A minibinder against S-adenosylmethionine decarboxylase proenzyme

An arginine on one of the target's strands, paired with aspartates of the starting binder, marked the charged end of a site that continued across valines and histidines to a group of aromatic rings. The target was S-adenosylmethionine decarboxylase proenzyme from Verrucomicrobiota, and the binder was an 85-residue miniprotein. All structures and binding effects described here were predicted by computation, and none was measured.

Target sequence: MKTLGYHTLIELCGCDPERLKRVRDVRRWMLEAARLANGTVVRAVFHGFSPWGVSGVVVIAESHLTIHTWPEHGYAAVDVFSCSARLKQAAVREYLRAALGARRVTSLRLRRGPTDDAGPVRVPGPGSPKKPRRGTPRG

Starting binder, the first lead: MDDDDRFFDADDEDNSKLFREIFMPSLKRALNALVAGRNDPRRERLAQEFLARLERIMARAPGGRITEETFRELDRAFDEFMRAQ

The predicted pose of the binder on its target:
């Protein structure tokens, strides 16, 4: 059927808290991650929250990356949404792991968009409607 | 609050759209993931109240735009949530 996009959820845990605090640093790393993923940045907006925490969006063509950080928990949540097979999502994960000093990284890839089987926000259980590819699912 | 760190500019309608359509859903997912499995009903309630507060601020935003006032309300909401944890 039609797939409107793929959504990779990346959980970065045990990060260096100092690397999660400053907008300037997080913005720089997110822009570099987009570049390494073979993305052309169209727009990027970032915001620092008091006392700490950074949220941001990087828009690339028909894709985007988001990040939200919680320095007090050493935690960052990164979303990668892509309609393009050209976006190297694994490059985002590995680069940010190193840049944020994450001790543990987990990720999950979801198929997004309206389908007859799943609905817009449902995550299928075992035997999802779309079979995993035999290749490397780590994007 | 540092103006260089602002996510939105009142003159930028595209940033307001990004906030509503990309930023807010992403924040909700991240926050729900952060509180999941903590077995802490107080923290979970605070998170839900925070998200509801953000939605109310956006519902009052004139024309769906993030004005300076809207931005300050969002920033204050976030600050108070982080202090309450």
């Amino acid at each position: 059927m039609k797939t409107l996009g793929y959504h990779t959820l990346i959980e970065l845990c045990g990060c260096d808290p100092e690397r999660l605090k400053r907008v300037r640093d997080v913005r720089r790393w997110m822009l570099e991650a987009a570049r390494l993923a073979n993305g052309t940045v169209v727009r990027a907006v970032f915001h620092g929250f008091s006392p700490w925490g950074v949220s941001g969006v990087v828009v690339i063509a028909e894709s985007h990356l988001t990040i939200h950080t919680w320095p007090e928990h050493g935690y960052a949540a990164v979303d990668v949404f892509s309609c393009s097979a050209r976006l190297k999502q694994a490059a985002v994960r590995e680069y940010l792991r190193a840049a944020l000093g994450a001790r543990r990284v987990t990720s999950l890839r979801l198929r997004r968009g309206p389908t007859d089987d799943a609905g817009p926000v449902r995550v299928p259980g075992p035997g999802s409607p779309k079979k995993p590819r035999r290749g490397t699912p780590r994007g | 609050m540092d103006d260089d760190d602002r996510f939105f500019d009142a003159d930028d309608e595209d940033n307001s759209k990004l906030f509503r359509e990309i930023f807010m859903p992403s924040l909700k997912r991240a926050l729900n993931a952060l509180v999941a499995g903590r077995n802490d009903p107080r923290r979970e309630r605070l998170a839900q109240e925070f998200l509801a507060r953000l939605e109310r601020i956006m519902a009052r935003a004139p024309g769906g735009r993030i004005t300076e006032e809207t931005f300050r309300e969002l920033d204050r909401a976030f600050d108070e949530f982080m202090r309450a944890q």

The first mutant changed binder Leu34 to Thr and Met82 to Val, and is best thought of as a predicted downgrade to binding. In helix 1, Thr34 kept the target's Tyr75 and Trp70 within reach but lost its His73. In helix 3, Met82 had rested against target Trp70, whereas Val82 met target Pro51 and Trp52. The shorter side chains may have covered the aromatic patch less well. Neither was kept.

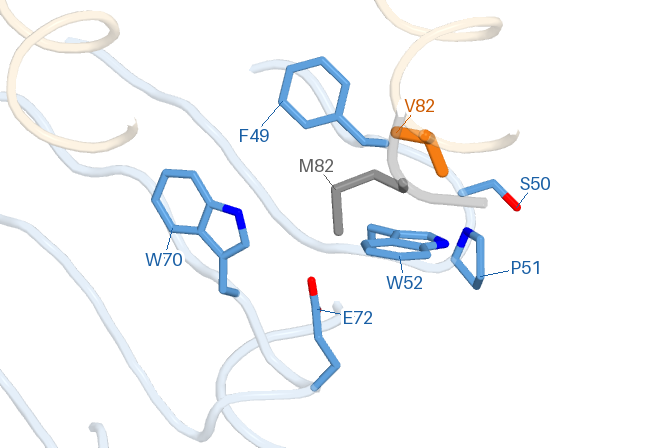
Met82 to Val near target Pro51, Trp52 and Trp70, with the old side chain gray, the new one orange and target residues blue. These views use one predicted model apiece and draw its polar contacts as dashes; the discussion ignores those that don't recur across predictions.

After Asp2 to Asn and Asp5 to Val, both in the binder's opening loop, the modelled interface was plausibly as stable as before. Position 2 went from no lasting contact to grazing target Arg24. Val5 settled against target Val45, where the aspartate had only brushed target Phe46 and His47. The starting design remained the current lead.

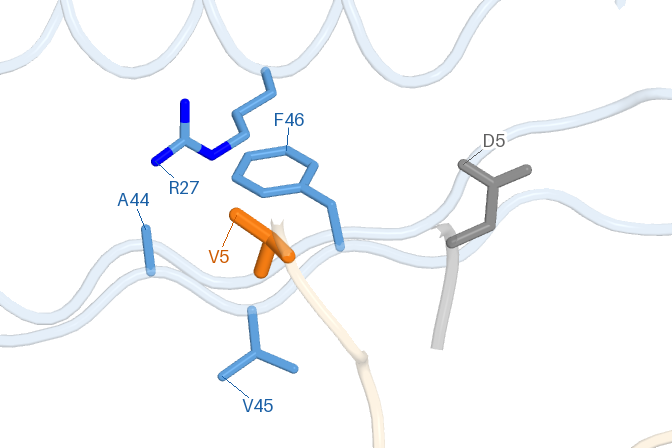
Asp5 to Val near target Val45 and Phe46, with the old binder laid onto the new pose.

When Asn15 to Asp and Leu18 to Ile were introduced into helix 1, predicted binding improved greatly. Asn15 had only skimmed the target's Arg43 and Val45, but Asp15 formed a salt bridge with the arginine and lay against the valine. Ile18 kept the leucine's contacts with target Arg43 and Val59 and added target Val45 and Val57.

The pose shifted too, bringing binder Asp5 into a backbone hydrogen bond with target Gly48, and binder Arg6 into a hydrogen bond with target His47. Added negative charge and a closer fit among the valines could both have helped, but their effects were not separated. This mutant became the current lead.

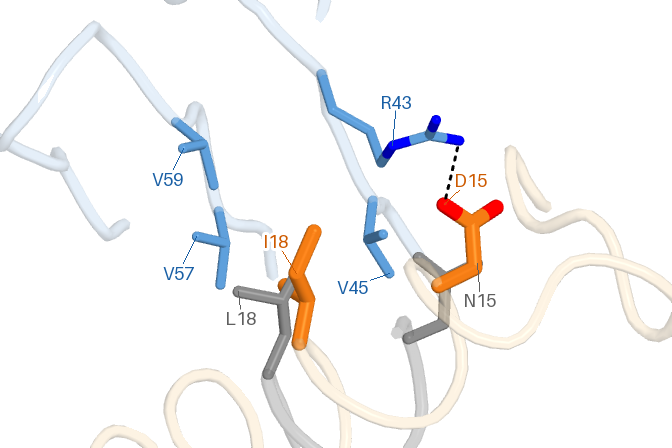
Asn15 to Asp and Leu18 to Ile beside target Arg43, Val45, Val57 and Val59.

Applied to this new lead, Asp15 to Met and Phe19 to Ser were predicted to be highly detrimental. Met15 still touched target Val45 but could not form the salt bridge to target Arg43, and Ser19 lost the phenylalanine's faint contact with that valine. The pose moved, and the hydrogen bonds from binder Asp5 and Arg6 disappeared. The missing charge was a likely contributor.

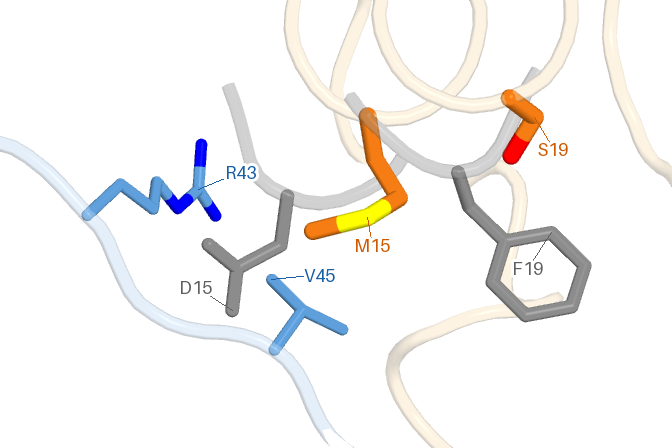
Asp15 to Met and Phe19 to Ser beside target Arg43 and Val45.

Ile18 to Pro with Ala30 to Ile amounted to a large downgrade in predicted binding. The binder took a different pose, with position 18 leaving the target's Arg43 and valines for its His47 and Phe49. Position 30 moved from target His68 and Trp70 to target Ala77 and Asp79. Proline lacks the backbone hydrogen that a helix uses for bonding, so it may have distorted helix 1, while isoleucine may have overfilled the alanine's space.

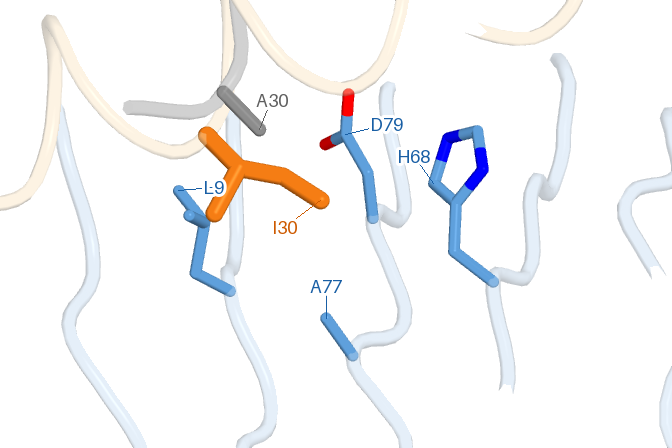
Ala30 to Ile near target His68, Ala77 and Asp79, with the old binder laid onto the new pose.

The computed interface after Phe23 to Ala and Arg29 to Asn, both in helix 1, was plausibly less stable. The Phe23 ring had covered target His47, Ser55, Gly56 and Val57, whereas Ala23 offered only a backbone hydrogen bond to target His68. Asn29 gave up glancing contacts with target Asp79 and Phe81. Removal of the ring seemed the likelier cause, since it had been far more engaged.

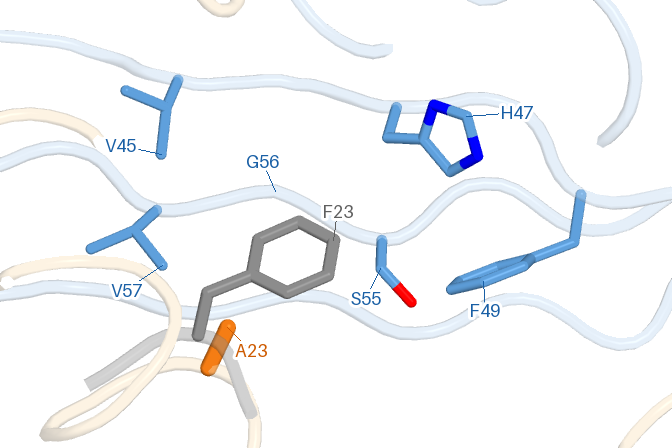
Phe23 to Ala beside target His47, Ser55, Gly56 and Val57.

When Ala30 to Leu and Phe71 to Tyr entered the current lead, predicted binding weakened sharply. Ala30 had sat against target His68 and Trp70, and Phe71, in helix 3, against target His47. The mutant could not be placed reliably, so no new contacts were available to explain the result. Crowding by the leucine or the added hydroxyl remained a guess.

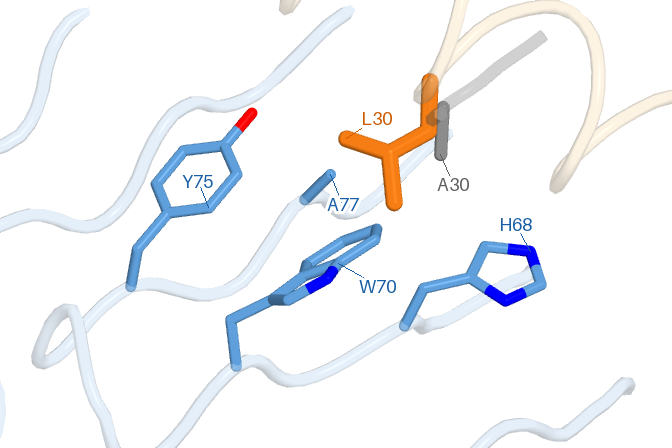
Ala30 to Leu near target His68 and Trp70, with the mutant laid onto the earlier design's pose.

In this binder, Leu27 to Ile and Asp79 to Glu were predicted to harm binding. In helix 1, Ile27 retained the backbone hydrogen bond to target His68 but no longer reached target Phe49, perhaps because it branches closer to the backbone. In helix 3, either acid at position 79 only grazed target Ser50 and Pro51. Binder Arg6 and Ser26 also lost hydrogen bonds, to target His47 and Thr66 respectively.

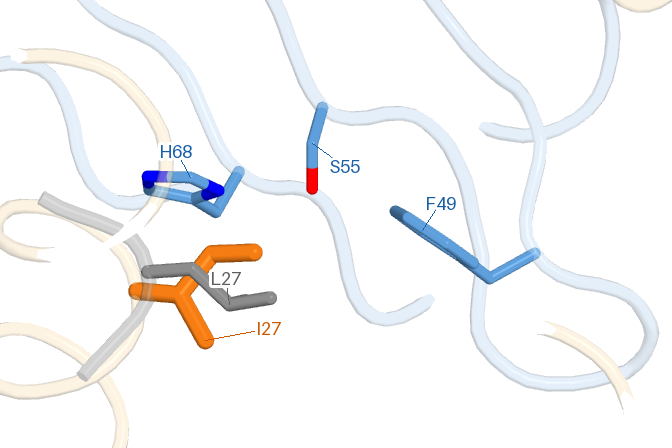
Leu27 to Ile beside target Phe49, Ser55 and His68.

Phe7 to Met with Asp75 to Thr can be read as a major predicted downgrade. In the opening loop, Phe7 had nestled against target Val23, Arg27 and Phe46, pairing its backbone with that of Phe46. Met7 lay against target His47 instead. In helix 3, Thr75 lost the aspartate's hydrogen bond to that histidine. The hydrogen bonds from binder Asp5 and Arg6 went as well, suggesting that the loop had lost its anchoring.

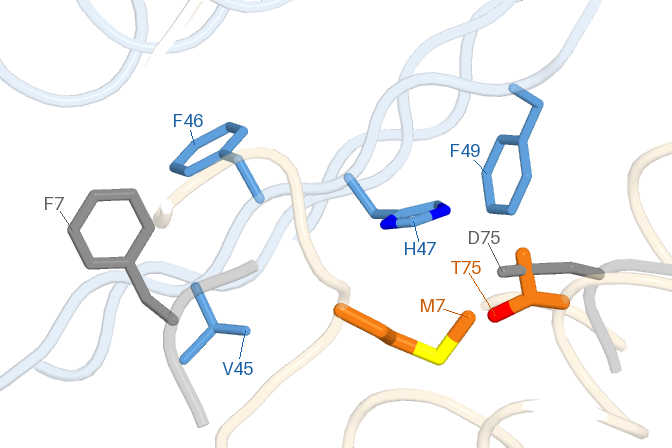
Phe7 to Met and Asp75 to Thr near target Phe46 and His47, with the old binder laid onto the new pose.

Following Phe7 to Leu and Ala30 to Gly, the modelled interface was plausibly much less stable. Leu7 preserved the backbone pairing and the contacts with target Arg27 and Phe46 but fell short of target Val23. Gly30 lost the close fit against target His68 and Trp70, keeping only light contacts nearby. The alanine's methyl group may have both filled space and steadied the helix.

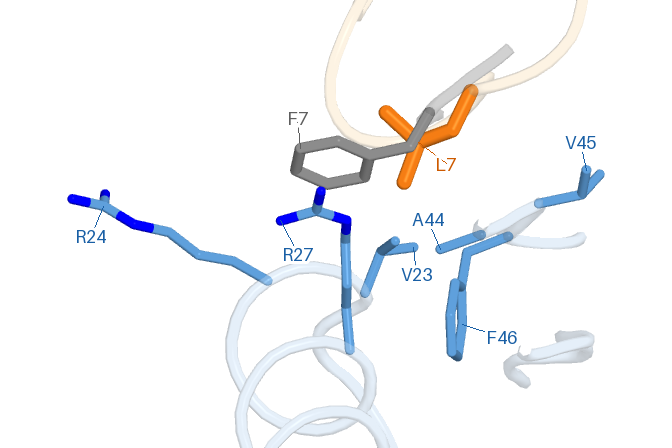
Phe7 to Leu beside target Val23, Arg27 and Phe46.

With Phe71 to Asn and Phe78 to Met introduced into helix 3, computed binding was greatly weakened. Asn71 let go of target His47, while Met78 maintained the contact with target Phe49. The pose shifted, and binder Asp5 and Arg6 came away from target Gly48 and His47. The contacts pointed more toward the missing ring at position 71, though that replacement was not tested alone.

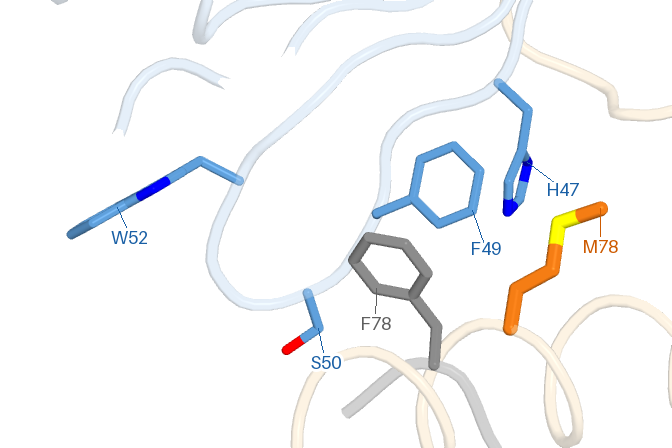
Phe78 to Met beside target Phe49, Ser50 and Trp52.

Applied to the current lead, Phe23 to Gln and Leu34 to Met were expected to be very damaging to binding. Gln23 hydrogen-bonded to target Ser55 and stayed against target Gly56 and Val57, but lost target His47. Met34 touched target Trp70 and Tyr75 just as leucine had. The new polar bonds apparently did not make up for a broad nonpolar ring over these strands.

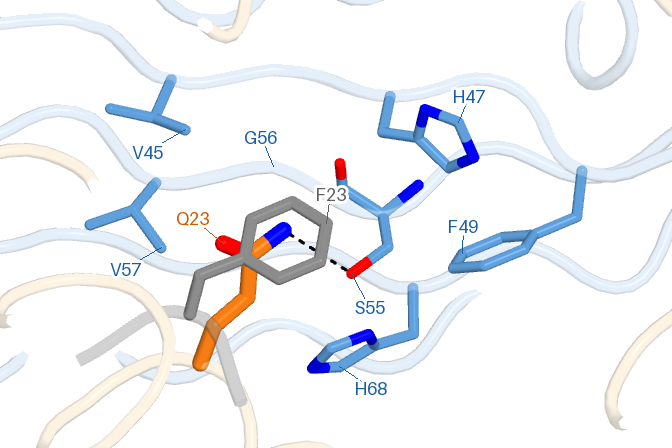
Phe23 to Gln beside target His47, Ser55, Gly56 and Val57.

Asp12 to Tyr with Asp15 to Gln represented a steep downgrade in modelled binding. Both aspartates had formed salt bridges with target Arg43. Tyr12, in the loop, found no lasting partner, and Gln15 scarcely reached the arginine. The pose shifted, and binder Phe7 lost its backbone bond to target Phe46. Neutral polar groups seemed poor substitutes for negative charge here.

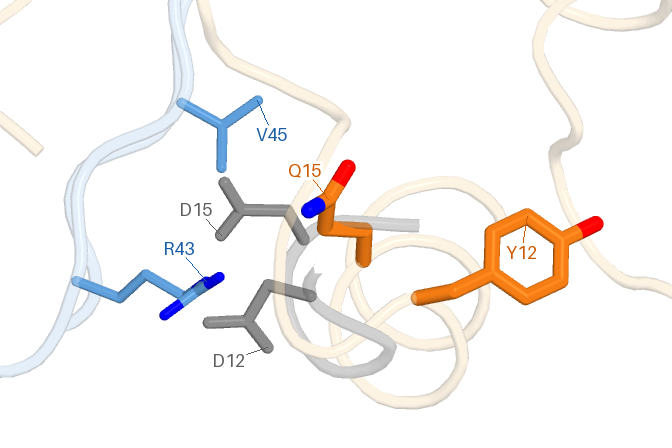
Asp12 to Tyr and Asp15 to Gln beside target Arg43 and Val45.

The predicted interface after Asp12 to Gln and Leu27 to Val was plausibly far less stable. Gln12 reduced the salt bridge with target Arg43 to a passing contact. The shorter Val27 still touched target His68 but lost both the backbone hydrogen bond to it and the contact with target Phe49. Lost charge, lost reach or both could have been responsible.

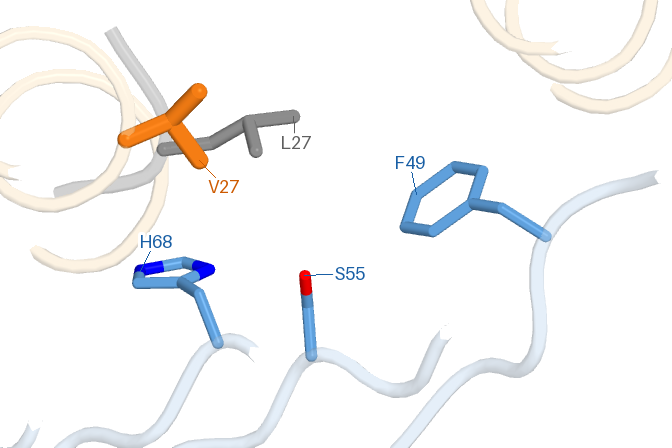
Leu27 to Val beside target Phe49, Ser55 and His68.

When Phe7 to Thr and Ile18 to Arg were made in the current lead, predicted binding fell steeply. No dependable pose emerged, leaving only the old contacts as a guide. Threonine removed the ring that had met target Val23, Arg27 and Phe46. Arginine would have brought positive charge to the target's valines and Arg43, probably an unfavorable setting for it.

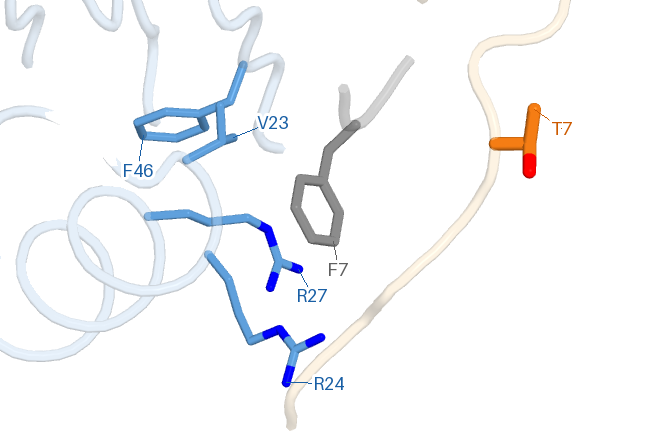
Phe7 to Thr near target Val23, Arg27 and Phe46, with the mutant laid onto the earlier design's pose.

Applied to helix 3, Phe78 to Asn and Asp79 to Arg were predicted to benefit binding. Asn78 stayed against target Phe49, as the ring had, and added a hydrogen bond to the backbone of target Ser50. Asp79 had only brushed that loop, whereas Arg79 lay against the same serine and hydrogen-bonded to it. Binder Asp75 and Met82 gained contacts with target Ser50 and Trp52 respectively. Hydrogen-bond donors appeared to suit this loop, although neither replacement could be credited alone. Both were carried into the current lead.

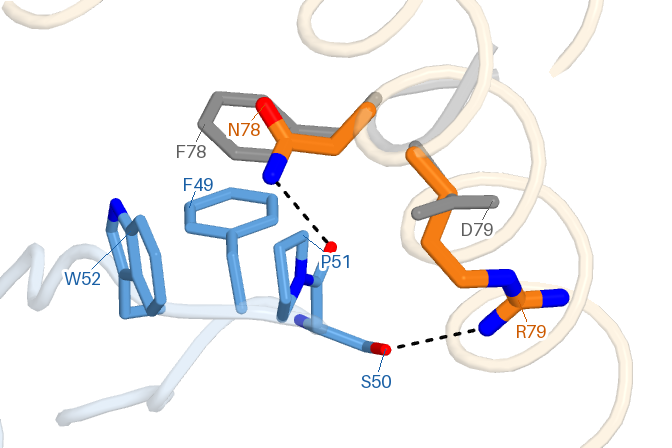
Phe78 to Asn and Asp79 to Arg beside target Phe49, Ser50, Pro51 and Trp52.

Against that lead, Asp5 to Glu with Asp75 to Ser counted as a large predicted downgrade. Glu5 kept the backbone bond to target Gly48 and added contact with target Val23. Ser75 lost the aspartate's hydrogen bond to target His47 and its contact with target Ser50. Binder Asp4 also lost a salt bridge to target Arg24, and binder Arg79 its hydrogen bond to target Ser50. These losses presumably outweighed the gain.

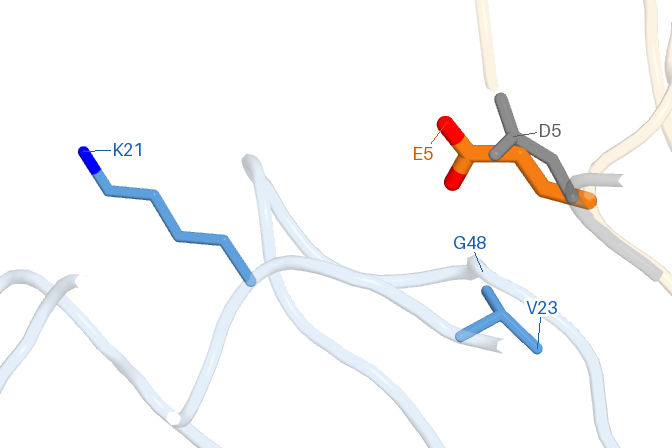
Asp5 to Glu beside target Lys21, Val23 and Gly48.

After Leu31 to Val and Phe71 to Leu, the computed interface was plausibly less stable. Position 31, in helix 1, still met target Trp70, and position 71 still met target His47, while binder Arg29 gained a salt bridge to target Asp79. The contacts did not explain the decline, though smaller side chains may have fitted more loosely. The pair was not kept.

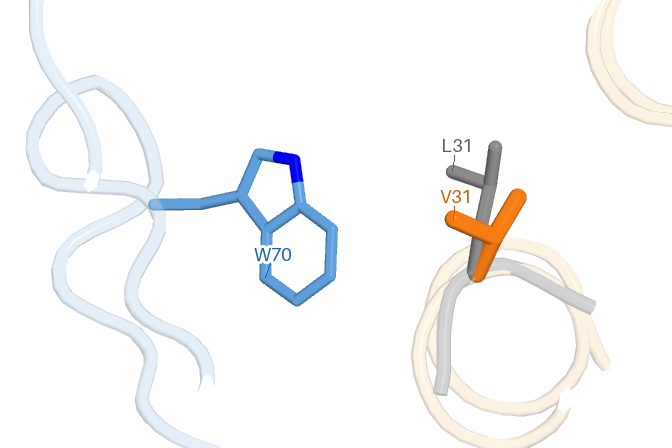
Leu31 to Val beside target Trp70.

The best design overall carried Asn15 to Asp, Leu18 to Ile, Phe78 to Asn and Asp79 to Arg. It was predicted to bind far better than the start, and its interface was modelled with confidence.

Final binder: MDDDDRFFDADDEDDSKIFREIFMPSLKRALNALVAGRNDPRRERLAQEFLARLERIMARAPGGRITEETFRELDRANREFMRAQ

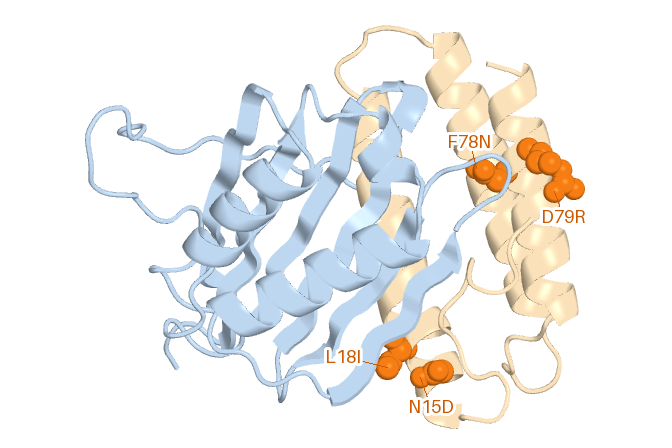
The whole final complex, with the target pale blue, the binder pale orange and the side chains that differ from the start as orange spheres.

Because replacements came in pairs, the preference at each position is an inference. The predictions favored aspartates around target Arg43, supplied by binder positions 12 and 15 alongside the untested Asp14, with binder Ile18 over the neighboring valines. They favored phenylalanine at binder position 7 against target Val23, Arg27 and Phe46, and at binder positions 23 and 71 around target His47, to which binder Asp75 hydrogen-bonded. Facing target His68, Trp70 and Tyr75, they preferred binder leucines at 27, 31 and 34 around a small Ala30. At the target's Ser50 loop, they preferred the binder's hydrogen-bond donors Asn78 and Arg79 together.

The predictions disfavored mutants that neutralized the acids near target Arg43 or His47, replaced the binder's phenylalanines at 7, 23 or 71, or shortened or reshaped those leucines. They also argued against proline or arginine at binder position 18, and against either bulk or glycine at binder position 30.